Mutating an antibody Fv against an endonuclease domain-containing protein

The target is an endonuclease domain-containing protein from Caulobacteraceae: MPEVLVWQALRGGRLVGRRFRRQHPVGPYILDFYCDELQLAVEIDGHSHDHPDRIAHDQRRTGWLNRQGVQMIRLAARDVLADMDGALGIIRRTVGR

The starting Fv, with its heavy (H:) and light (L:) chains each numbered sequentially, is: VH: EVQLVESGGGLVQPGKSLKLSCEASGFVFYASNMHWVRQAPGRGLESVAYINRNGSTTKYADAVKGRFTVSRDNAKNLLFLQMNILKSEDTAMYYCARLKLRKAYWGQGTMVTVSS VL: DIQMTQSPSSLPASLGDRVTINCQASQDIDFPLNWYQQKPGKAPKLLIYYANKLKDGVPSRFSGSGSGRDSSFTISSLESEDIGSYYCQQSYSELRTFGPGTKLEIK

A model of the two together, with the target as the first chain:
């Protein structure tokens, strides 16, 4: 489970020295991992749902979250499984740590 | 604790310029979108400007577009509002604000009076 | 800009009254609507976010409802400390916009 692997790296402030929460609700949306201090969300993206309605919904969701000041990092599940260090590196570079 | 401290207000004549500053502390400034909101005496709240965390996106109320410029210095935790071609209707208390999803933080405001 | 309207503009009320303030946006804004209280000489204080969620520390006599274009704010039983001005604010767009305000007074 790529979500479990990413959580093991994030929990307890291990990756970037900041607290993340899992399954954090924001309005009608639930974020996989969210750091309130940095307003940063990390989402693990599976590609099993490429239906146009889901794409449009995801675009509206991302657009609204960005307008609220939430920065989004989307990690493909296959990239997490194939190169965990590279995926975590994206998070570190985004935080600047 | 979150603190926002505005400065730079004062009395100016129409057509002149003024630059407001806001010093931020108690939060991760470089990760925060910031806002300027004003309130004319006896009047309601009016959004003036928005700037995202890295300064790449700015938005302005129609009433100030082309005359006001918002900017930020993330290394110094400073937010600015450059106000050019000031008009009497720009007279207001100007607030620096951090408007998060479930929290809002406001400074005490700095008064700008535009009068002959 | 998304325009916000608010009614009534002035609301005299007695202690213990149920008070309702209405807000309308110029377009559908779904749920990201906030309600602020402002005391004279003070910065605005957030009471309600996401149209109906109470900010921590805000008394339960305050509530909000609504979606799309229409929202309302209610004080179930007015107390003397509730005097002030109330503003709705959309947070759908980057540039937030506010309603014109409702001045709540004890009569």
């Amino acid at each position: 489970m790529p979500e479990v692997l990413v959580w093991q790296a994030l929990r307890g402030g291990r990756l970037v020295g900041r607290r993340f929460r899992r399954q954090h609700p924001v309005g009608p949306y639930i974020l996989d991992f969210y750091c309130d201090e940095l307003q940063l969300a990390v989402e693990i993206d599976g590609h099993s749902h490429d239906h146009p309605d889901r794409i449009a919904h995801d675009q509206r969701r991302t657009g609204w979250l960005n307008r609220q000041g939430v920065q989004m990092i989307r990690l493909a599940a296959r990239d997490v499984l194939a190169d965990m260090d590279g995926a975590l590196g994206i998070i570190r570079r985004t935080v600047g740590r | 604790e979150v603190q926002l401290v505005e400065s730079g207000g004062g009395l100016v004549q129409p057509g002149k310029s003024l630059k407001l500053s806001c010093e931020a502390s108690g939060f991760v400034f470089y990760a925060s979108n910031m806002h300027w909101v004003r309130q004319a005496p006896g009047r309601g709240l009016e959004s003036v400007a928005y700037i995202n965390r890295n300064g790449s996106t700015t938005k302005y109320a129609d009433a100030v577009k082309g005359r006001f410029t918002v900017s930020r210095d993330n290394a110094k935790n400073l937010l600015f509002l450059q106000m050019n071609i000031l008009k009497s209707e720009d007279t207001a208390m100007y607030y620096c604000a951090r408007l998060k999803l479930r929290k809002a933080y406001w400074g005490q405001g700095t008064m700008v009076t535009v009068s002959s | 800009d998304i325009q916000m309207t608010q009614s009534p503009s002035s609301l005299p009320a007695s202690l213990g009254d149920r008070v309702t303030i209405n807000c309308q946006a110029s377009q559908d804004i779904d749920f990201p609507l906030n309600w602020y209280q402002q005391k004279p000489g003070k910065a605005p204080k957030l009471l309600i976010y996401y149209a109906n969620k109470l900010k921590d520390g805000v008394p339960s006599r305050f509530s909000g409802s609504g979606s799309g274009r229409d929202s309302s704010f209610t004080i179930s039983s007015l107390e003397s400390e509730d005097i002030g001005s109330y503003y709705c604010q959309q947070s759908y767009s980057e540039l937030r916009t506010f309603g014109p305000g409702t001045k709540l007074e004890i009569k």

All structures and binding outcomes described here are computed predictions, not measurements.

The first variant is H:p.Tyr30Trp, in CDR-H1, where the tyrosine only grazes target Arg18, Leu38 and Val95. Predicted binding is about the same, so the starting design remains the running best. The larger ring settles against Leu38 and Val95, but this added nonpolar contact brings no clear benefit.

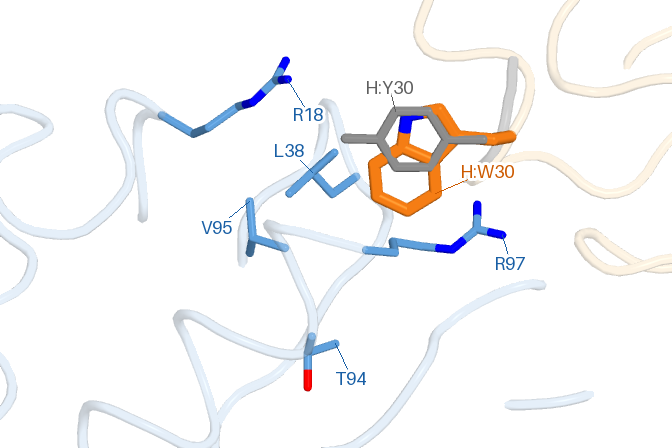
H:p.Tyr30Trp, with the old side chain in gray, the new one in orange, and target residues including Arg18, Leu38 and Val95 in blue. Throughout, dashed lines are the polar contacts of just the one model drawn; the text goes by what most predictions agree on, which may be fewer bonds.

In CDR-L1, L:p.Pro32Asn replaces a proline that rests against target Trp64. Predicted affinity increases, and the mutation is carried forward. The asparagine hydrogen-bonds to Trp64, which a proline side chain cannot do. That bond probably outweighs the packing lost nearby, including that of L:Phe31 against target Gly27 and Pro28.

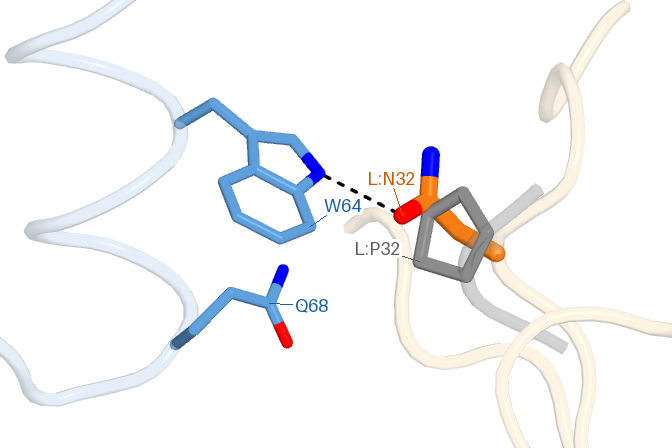
L:p.Pro32Asn beside target Trp64 and Gln68.

The next variant is H:p.Arg53Leu + L:p.Tyr92His. H:Arg53, in CDR-H2, hydrogen-bonds to target Gln71 and to the backbone of target Leu38, Gln39 and Gly69, while L:Tyr92, in CDR-L3, bonds through its own backbone to target Arg67. The variant comes out far behind in the prediction and is dropped. Histidine preserves the backbone bond, but leucine merely brushes Gln71. Having no side-chain donors, it cannot sustain the arginine's network, which is the likelier cause of the loss.

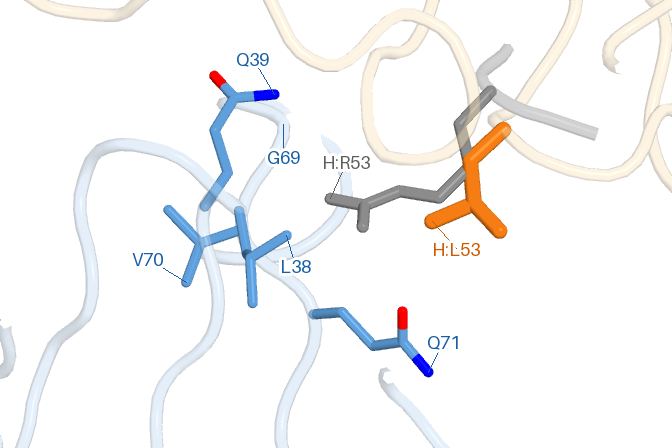
H:p.Arg53Leu with target Leu38, Gln39, Gly69 and Gln71.

L:p.Asn32Ile + L:p.Ser91Tyr alters the asparagine bonded to target Trp64 and a CDR-L3 serine whose backbone bonds to target Gln68. The modelled interaction gets weaker, and neither mutation is kept. Both new side chains lie against Trp64, and the tyrosine also contacts Gln68 while retaining the backbone bond. However, the hydrogen bond to Trp64 disappears, and L:Tyr50 loses its contact with that ring. Extra bulk seems a poor substitute for these interactions.

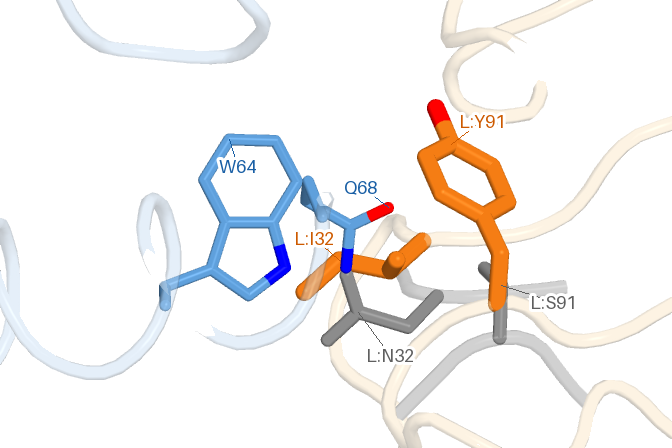
L:p.Asn32Ile + L:p.Ser91Tyr around target Trp64 and Gln68.

H:p.Val28Tyr + H:p.Ala31Tyr + H:p.Asn33Tyr + L:p.Arg96Gln changes CDR-H1 and CDR-L3 together. H:Val28 and H:Ala31 sit against target Leu38, H:Asn33 skims target Asn66 and Gly69, and L:Arg96 hydrogen-bonds to the backbone of target Arg67. Predicted binding is much weaker, and the running best stands. The variant cannot be placed reliably on the target, so its contacts offer no explanation. Crowding by the tyrosines and loss of the arginine's bond are both plausible.

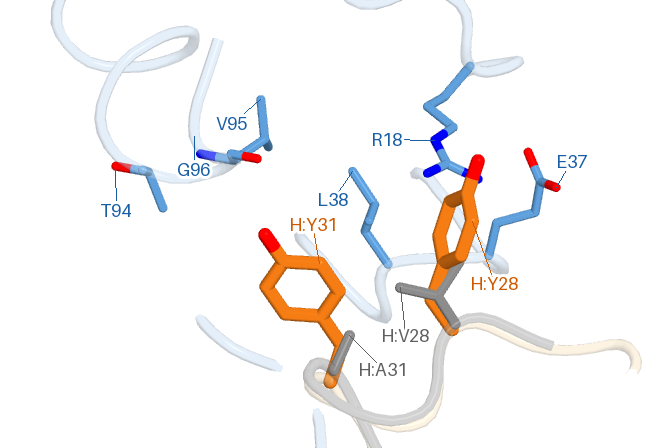
H:p.Val28Tyr + H:p.Ala31Tyr, laid onto the earlier design's pose, near target Arg18, Glu37 and Leu38.

L:p.Asn32Ala changes only the asparagine that hydrogen-bonds to target Trp64. Predicted affinity decreases, so the asparagine stays. Alanine hardly reaches the tryptophan and has no polar side-chain group. Because nothing else is mutated, this result is good evidence that the asparagine side chain itself contributes, beyond any effect of removing the original proline.

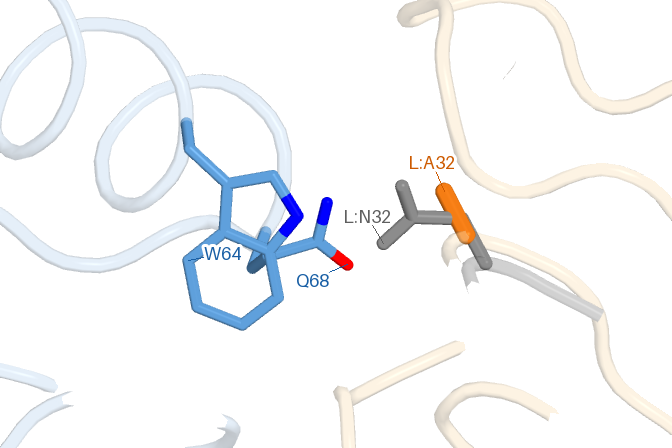
L:p.Asn32Ala next to target Trp64 and Gln68.

Next comes H:p.Val28Ile + H:p.Lys100Arg + H:p.Arg102Lys + L:p.Phe31Lys. In CDR-H3, H:Lys100 forms a salt bridge with target Asp36 and leans on target Gln39, while H:Arg102 bonds to the backbone of target Pro25. H:Val28 touches target Leu38, and L:Phe31 now has no stable partner. This variant comes out behind in the prediction and is set aside. H:Ile28 adds contact with target Arg18 and Glu37, and H:Arg100 adds a bond to the Asp36 backbone, but neither new lysine engages the target steadily. Losing the Pro25 bond may be the cost, although the mutations cannot be separated here.

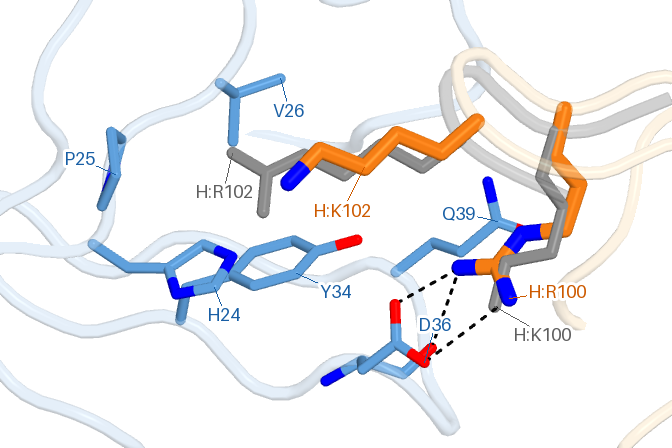
H:p.Lys100Arg + H:p.Arg102Lys with target Pro25, Asp36 and Gln39.

H:p.Lys100Arg + L:p.Glu94Tyr again replaces the lysine paired with target Asp36, this time along with a CDR-L3 glutamate lying against target Arg67. Predicted binding is stronger, and both mutations join the running best. H:Arg100 keeps the salt bridge and adds hydrogen bonds to target Gln39 and the Asp36 backbone, while L:Tyr94 maintains the contact with Arg67. Arginine's broad guanidinium group can reach more acceptors than lysine's amine, and an aromatic ring is a good partner for a target arginine, so either mutation may contribute.

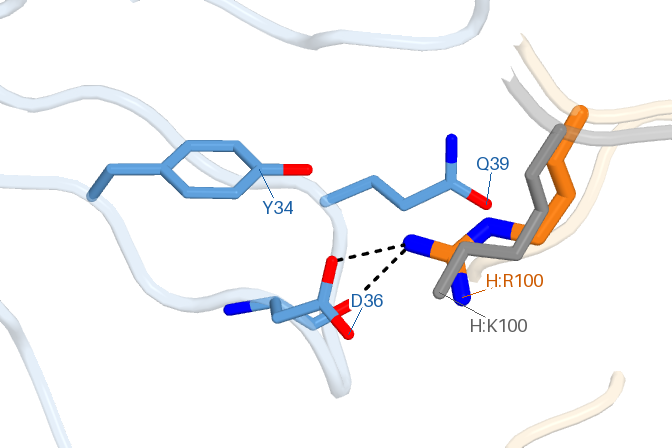
H:p.Lys100Arg among target Tyr34, Asp36 and Gln39.

H:p.Arg100Phe + H:p.Lys103Leu + L:p.Tyr94Gln + L:p.Arg96Gly alters both CDR3 loops. H:Arg100 bonds to target Asp36 and Gln39, H:Lys103 lightly touches Asp36, and L:Tyr94 and L:Arg96 both engage target Arg67. Predicted affinity decreases sharply, and the variant is discarded. The phenylalanine lies against target Gln39, Gln68 and Val70 but cannot form a salt bridge, and the two light-chain positions largely let go of Arg67. H:Arg102 and H:Arg98 pick up Asp36 and Gln39, respectively, apparently without making up for the combined losses.

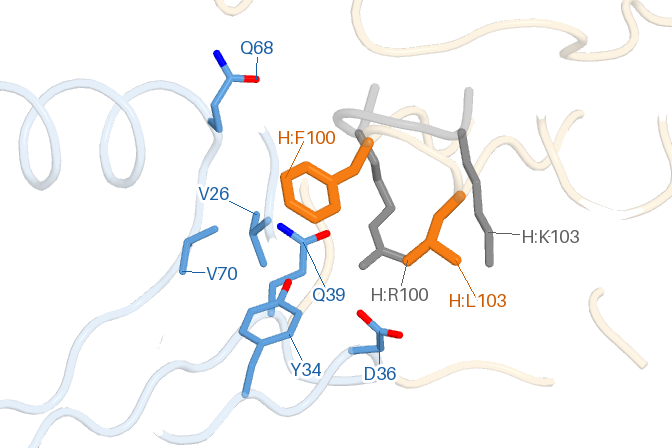
H:p.Arg100Phe + H:p.Lys103Leu with target Asp36, Gln39, Gln68 and Val70.

H:p.Val28Arg + H:p.Leu101Tyr replaces the valine on target Leu38 and a CDR-H3 leucine resting on target Val26 and Trp64. The modelled interaction is essentially unchanged, and the running best is retained. H:Arg28 forms a salt bridge with target Glu37 but sits close to the like charge of target Arg18. H:Tyr101 keeps the leucine's contacts and bonds to the backbone of target Gly27 and Gln68, while H:Arg100 loses its bond to the backbone of target Asp36. The gains and costs may cancel.

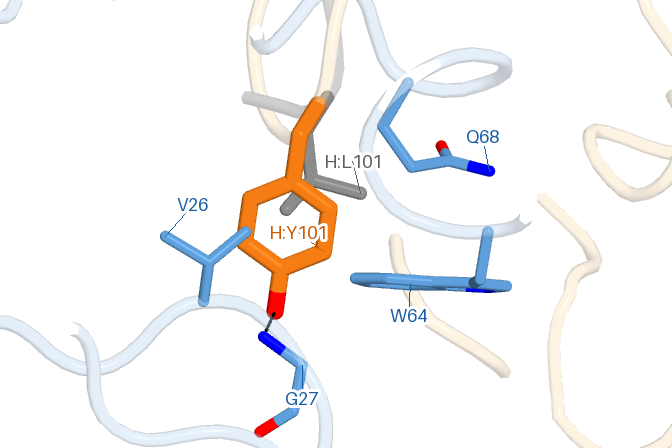
H:p.Leu101Tyr beside target Val26, Gly27, Trp64 and Gln68.

The following variant is H:p.Tyr30Trp + H:p.Asn54Asp + H:p.Leu101Phe + L:p.Tyr92Trp. In the running best, H:Tyr30 contacts target Leu38 and bonds to the backbone of target Val95, and H:Asn54 has no regular partner. H:Leu101 rests on target Val26 and Trp64, and the L:Tyr92 backbone bonds to target Arg67. The variant comes out ahead in the prediction, and all four mutations are carried forward.

H:Trp30 now lies against target Leu38 and Arg97, bonding to the latter's backbone, while H:Asp54 still lacks a partner. H:Phe101 extends the leucine's packing to target Gly27, and L:Trp92 reaches Trp64 while keeping its backbone bond. Elsewhere, L:Asn32 gains packing against Trp64, and H:Lys103 forms a salt bridge with target Asp36. Fuller enclosure of Trp64 is a plausible reason for the gain, but no single mutation can be credited.

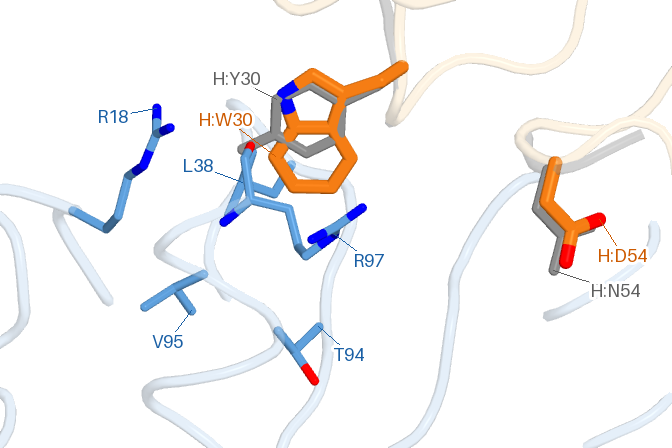
H:p.Tyr30Trp + H:p.Asn54Asp with target Leu38, Val95 and Arg97.

L:p.Trp92Leu replaces the tryptophan that touches target Trp64 and bonds through its backbone to target Arg67. Predicted affinity holds about level, and the tryptophan stays. Leucine gives up the Trp64 contact but keeps the backbone bond, which suggests that the large ring at this position contributes little.

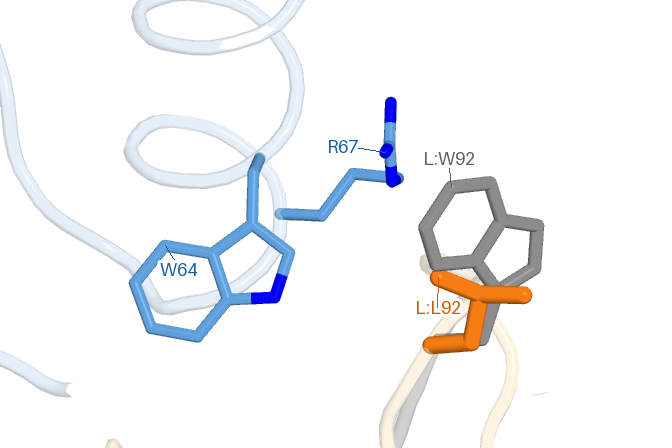
L:p.Trp92Leu near target Trp64 and Arg67.

H:p.Asn33Ala + L:p.Ser93Arg changes an asparagine that skims target Asn66 and Gly69 and a serine that grazes target Arg67. The variant draws roughly even in the prediction and is not adopted. The alanine makes no lasting contact, and the arginine only brushes Arg67, so both positions probably carry little of the interface.

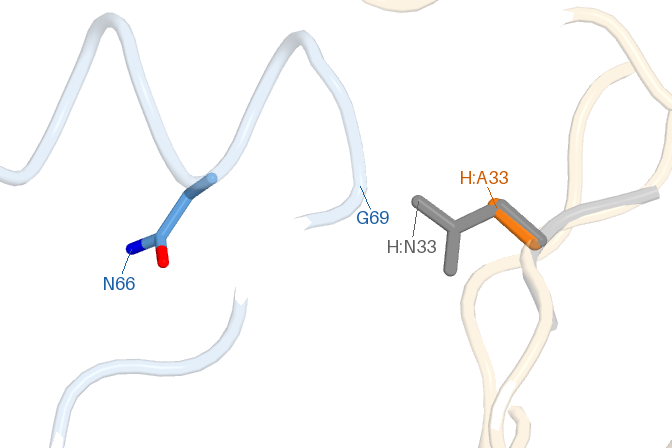
H:p.Asn33Ala with target Asn66 and Gly69.

H:p.Asn33Gln + L:p.Asn32Arg changes the same heavy-chain asparagine near target Asn66 and Gly69, plus the light-chain asparagine that bonds to and lies against target Trp64. Predicted binding is weaker, leaving the running best in place. The longer glutamine bonds to the backbone of target Arg67, Gln68 and Gly69. L:Arg32 bonds to target Tyr29 and still touches Trp64, but the hydrogen bond to Trp64 is gone, as is the L:Tyr50 contact with that ring. Disturbing this site seems to cost more than the new bonds return.

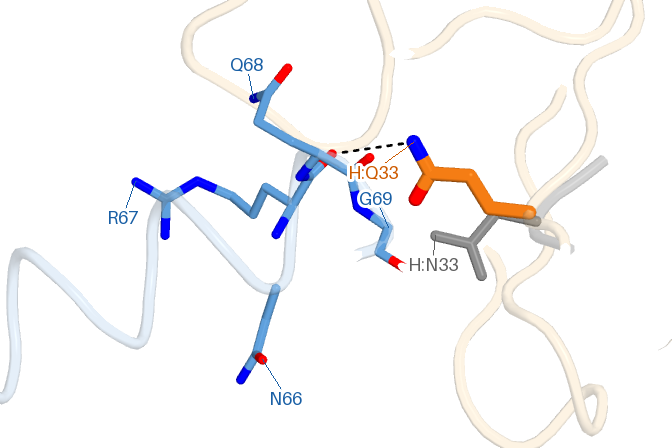
H:p.Asn33Gln alongside target Asn66, Arg67, Gln68 and Gly69.

In H:p.Arg100Asn + L:p.Asn32Leu, the outgoing arginine pairs with target Asp36, bonds to target Tyr34 and leans on target Gln39, and the outgoing asparagine bonds to target Trp64. The modelled interaction gets weaker, and both mutations are dropped. The short, neutral H:Asn100 contacts only target Gly69. L:Leu32 touches Trp64 without a hydrogen bond, and H:Phe101 loses its packing against that ring. Both the missing salt bridge and the changes around Trp64 probably matter.

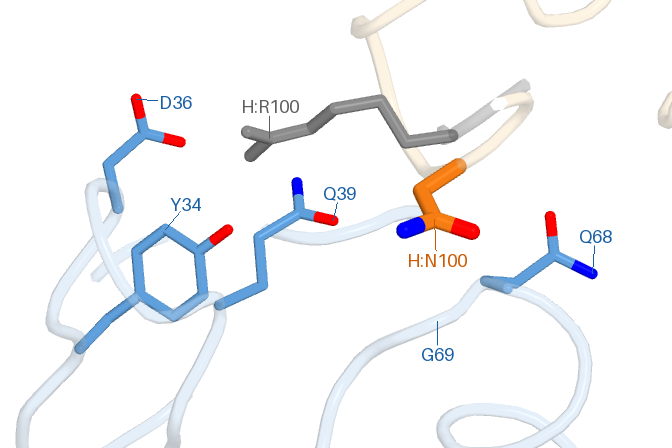
H:p.Arg100Asn with target Tyr34, Asp36, Gln39 and Gly69.

L:p.Tyr50Phe removes the hydroxyl from a CDR-L2 tyrosine lying against target Pro28 and Trp64. Predicted binding hardly changes, and the tyrosine is retained. Phenylalanine makes the same contacts, so the ring appears to do the work here.

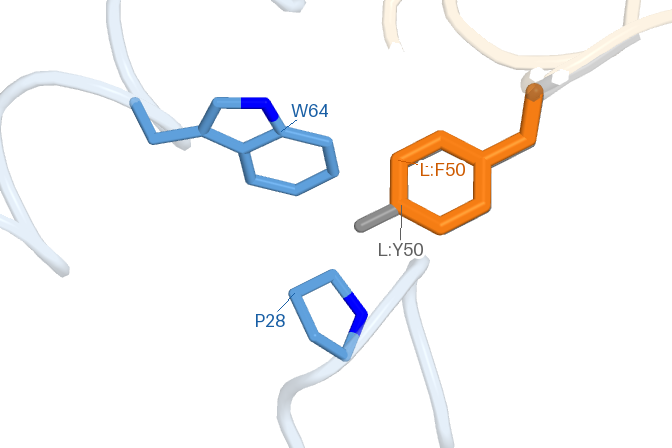
L:p.Tyr50Phe against target Pro28 and Trp64.

The best design overall is therefore H:p.Tyr30Trp + H:p.Asn54Asp + H:p.Lys100Arg + H:p.Leu101Phe + L:p.Pro32Asn + L:p.Tyr92Trp + L:p.Glu94Tyr. It comes out far ahead of the starting design in the prediction, and its interface is modelled with confidence.

Its sequence is: VH: EVQLVESGGGLVQPGKSLKLSCEASGFVFWASNMHWVRQAPGRGLESVAYINRDGSTTKYADAVKGRFTVSRDNAKNLLFLQMNILKSEDTAMYYCARLRFRKAYWGQGTMVTVSS VL: DIQMTQSPSSLPASLGDRVTINCQASQDIDFNLNWYQQKPGKAPKLLIYYANKLKDGVPSRFSGSGSGRDSSFTISSLESEDIGSYYCQQSWSYLRTFGPGTKLEIK

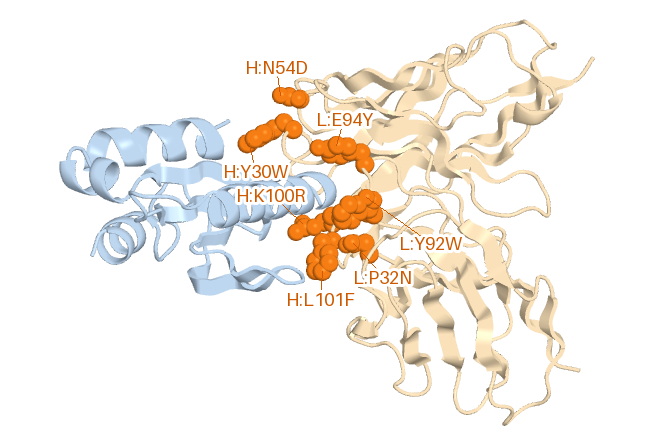
The final complex, with the target in pale blue, the binder in pale orange and the side chains that differ from the start as orange spheres.

The predictions favor a binder that surrounds target Trp64 with nonpolar side chains, such as H:Phe101 and an aromatic ring at L:50, while offering it a hydrogen bond from L:Asn32. Asparagine does better there than proline or alanine, and the combinations containing isoleucine, leucine or arginine at that position all fall behind. On the polar side, the predictions favor arginine at H:53 for target Gln71 and the nearby backbone, at H:100 for target Asp36, and at L:96 for the backbone of target Arg67, although each was changed only alongside other mutations. H:Val28, H:Trp30 and H:Ala31 cover target Leu38, and L:Tyr94 lies against target Arg67.

The modelled interface is more tolerant at L:92, whose hydrogen bond comes from the backbone, and at the peripheral L:93. The changes to avoid are trading the key polar side chains for hydrophobic or short ones and, less certainly, loading CDR-H1 with several more bulky rings at once. In these predictions, new contacts do not rescue a variant that gives up the hydrogen bond to target Trp64.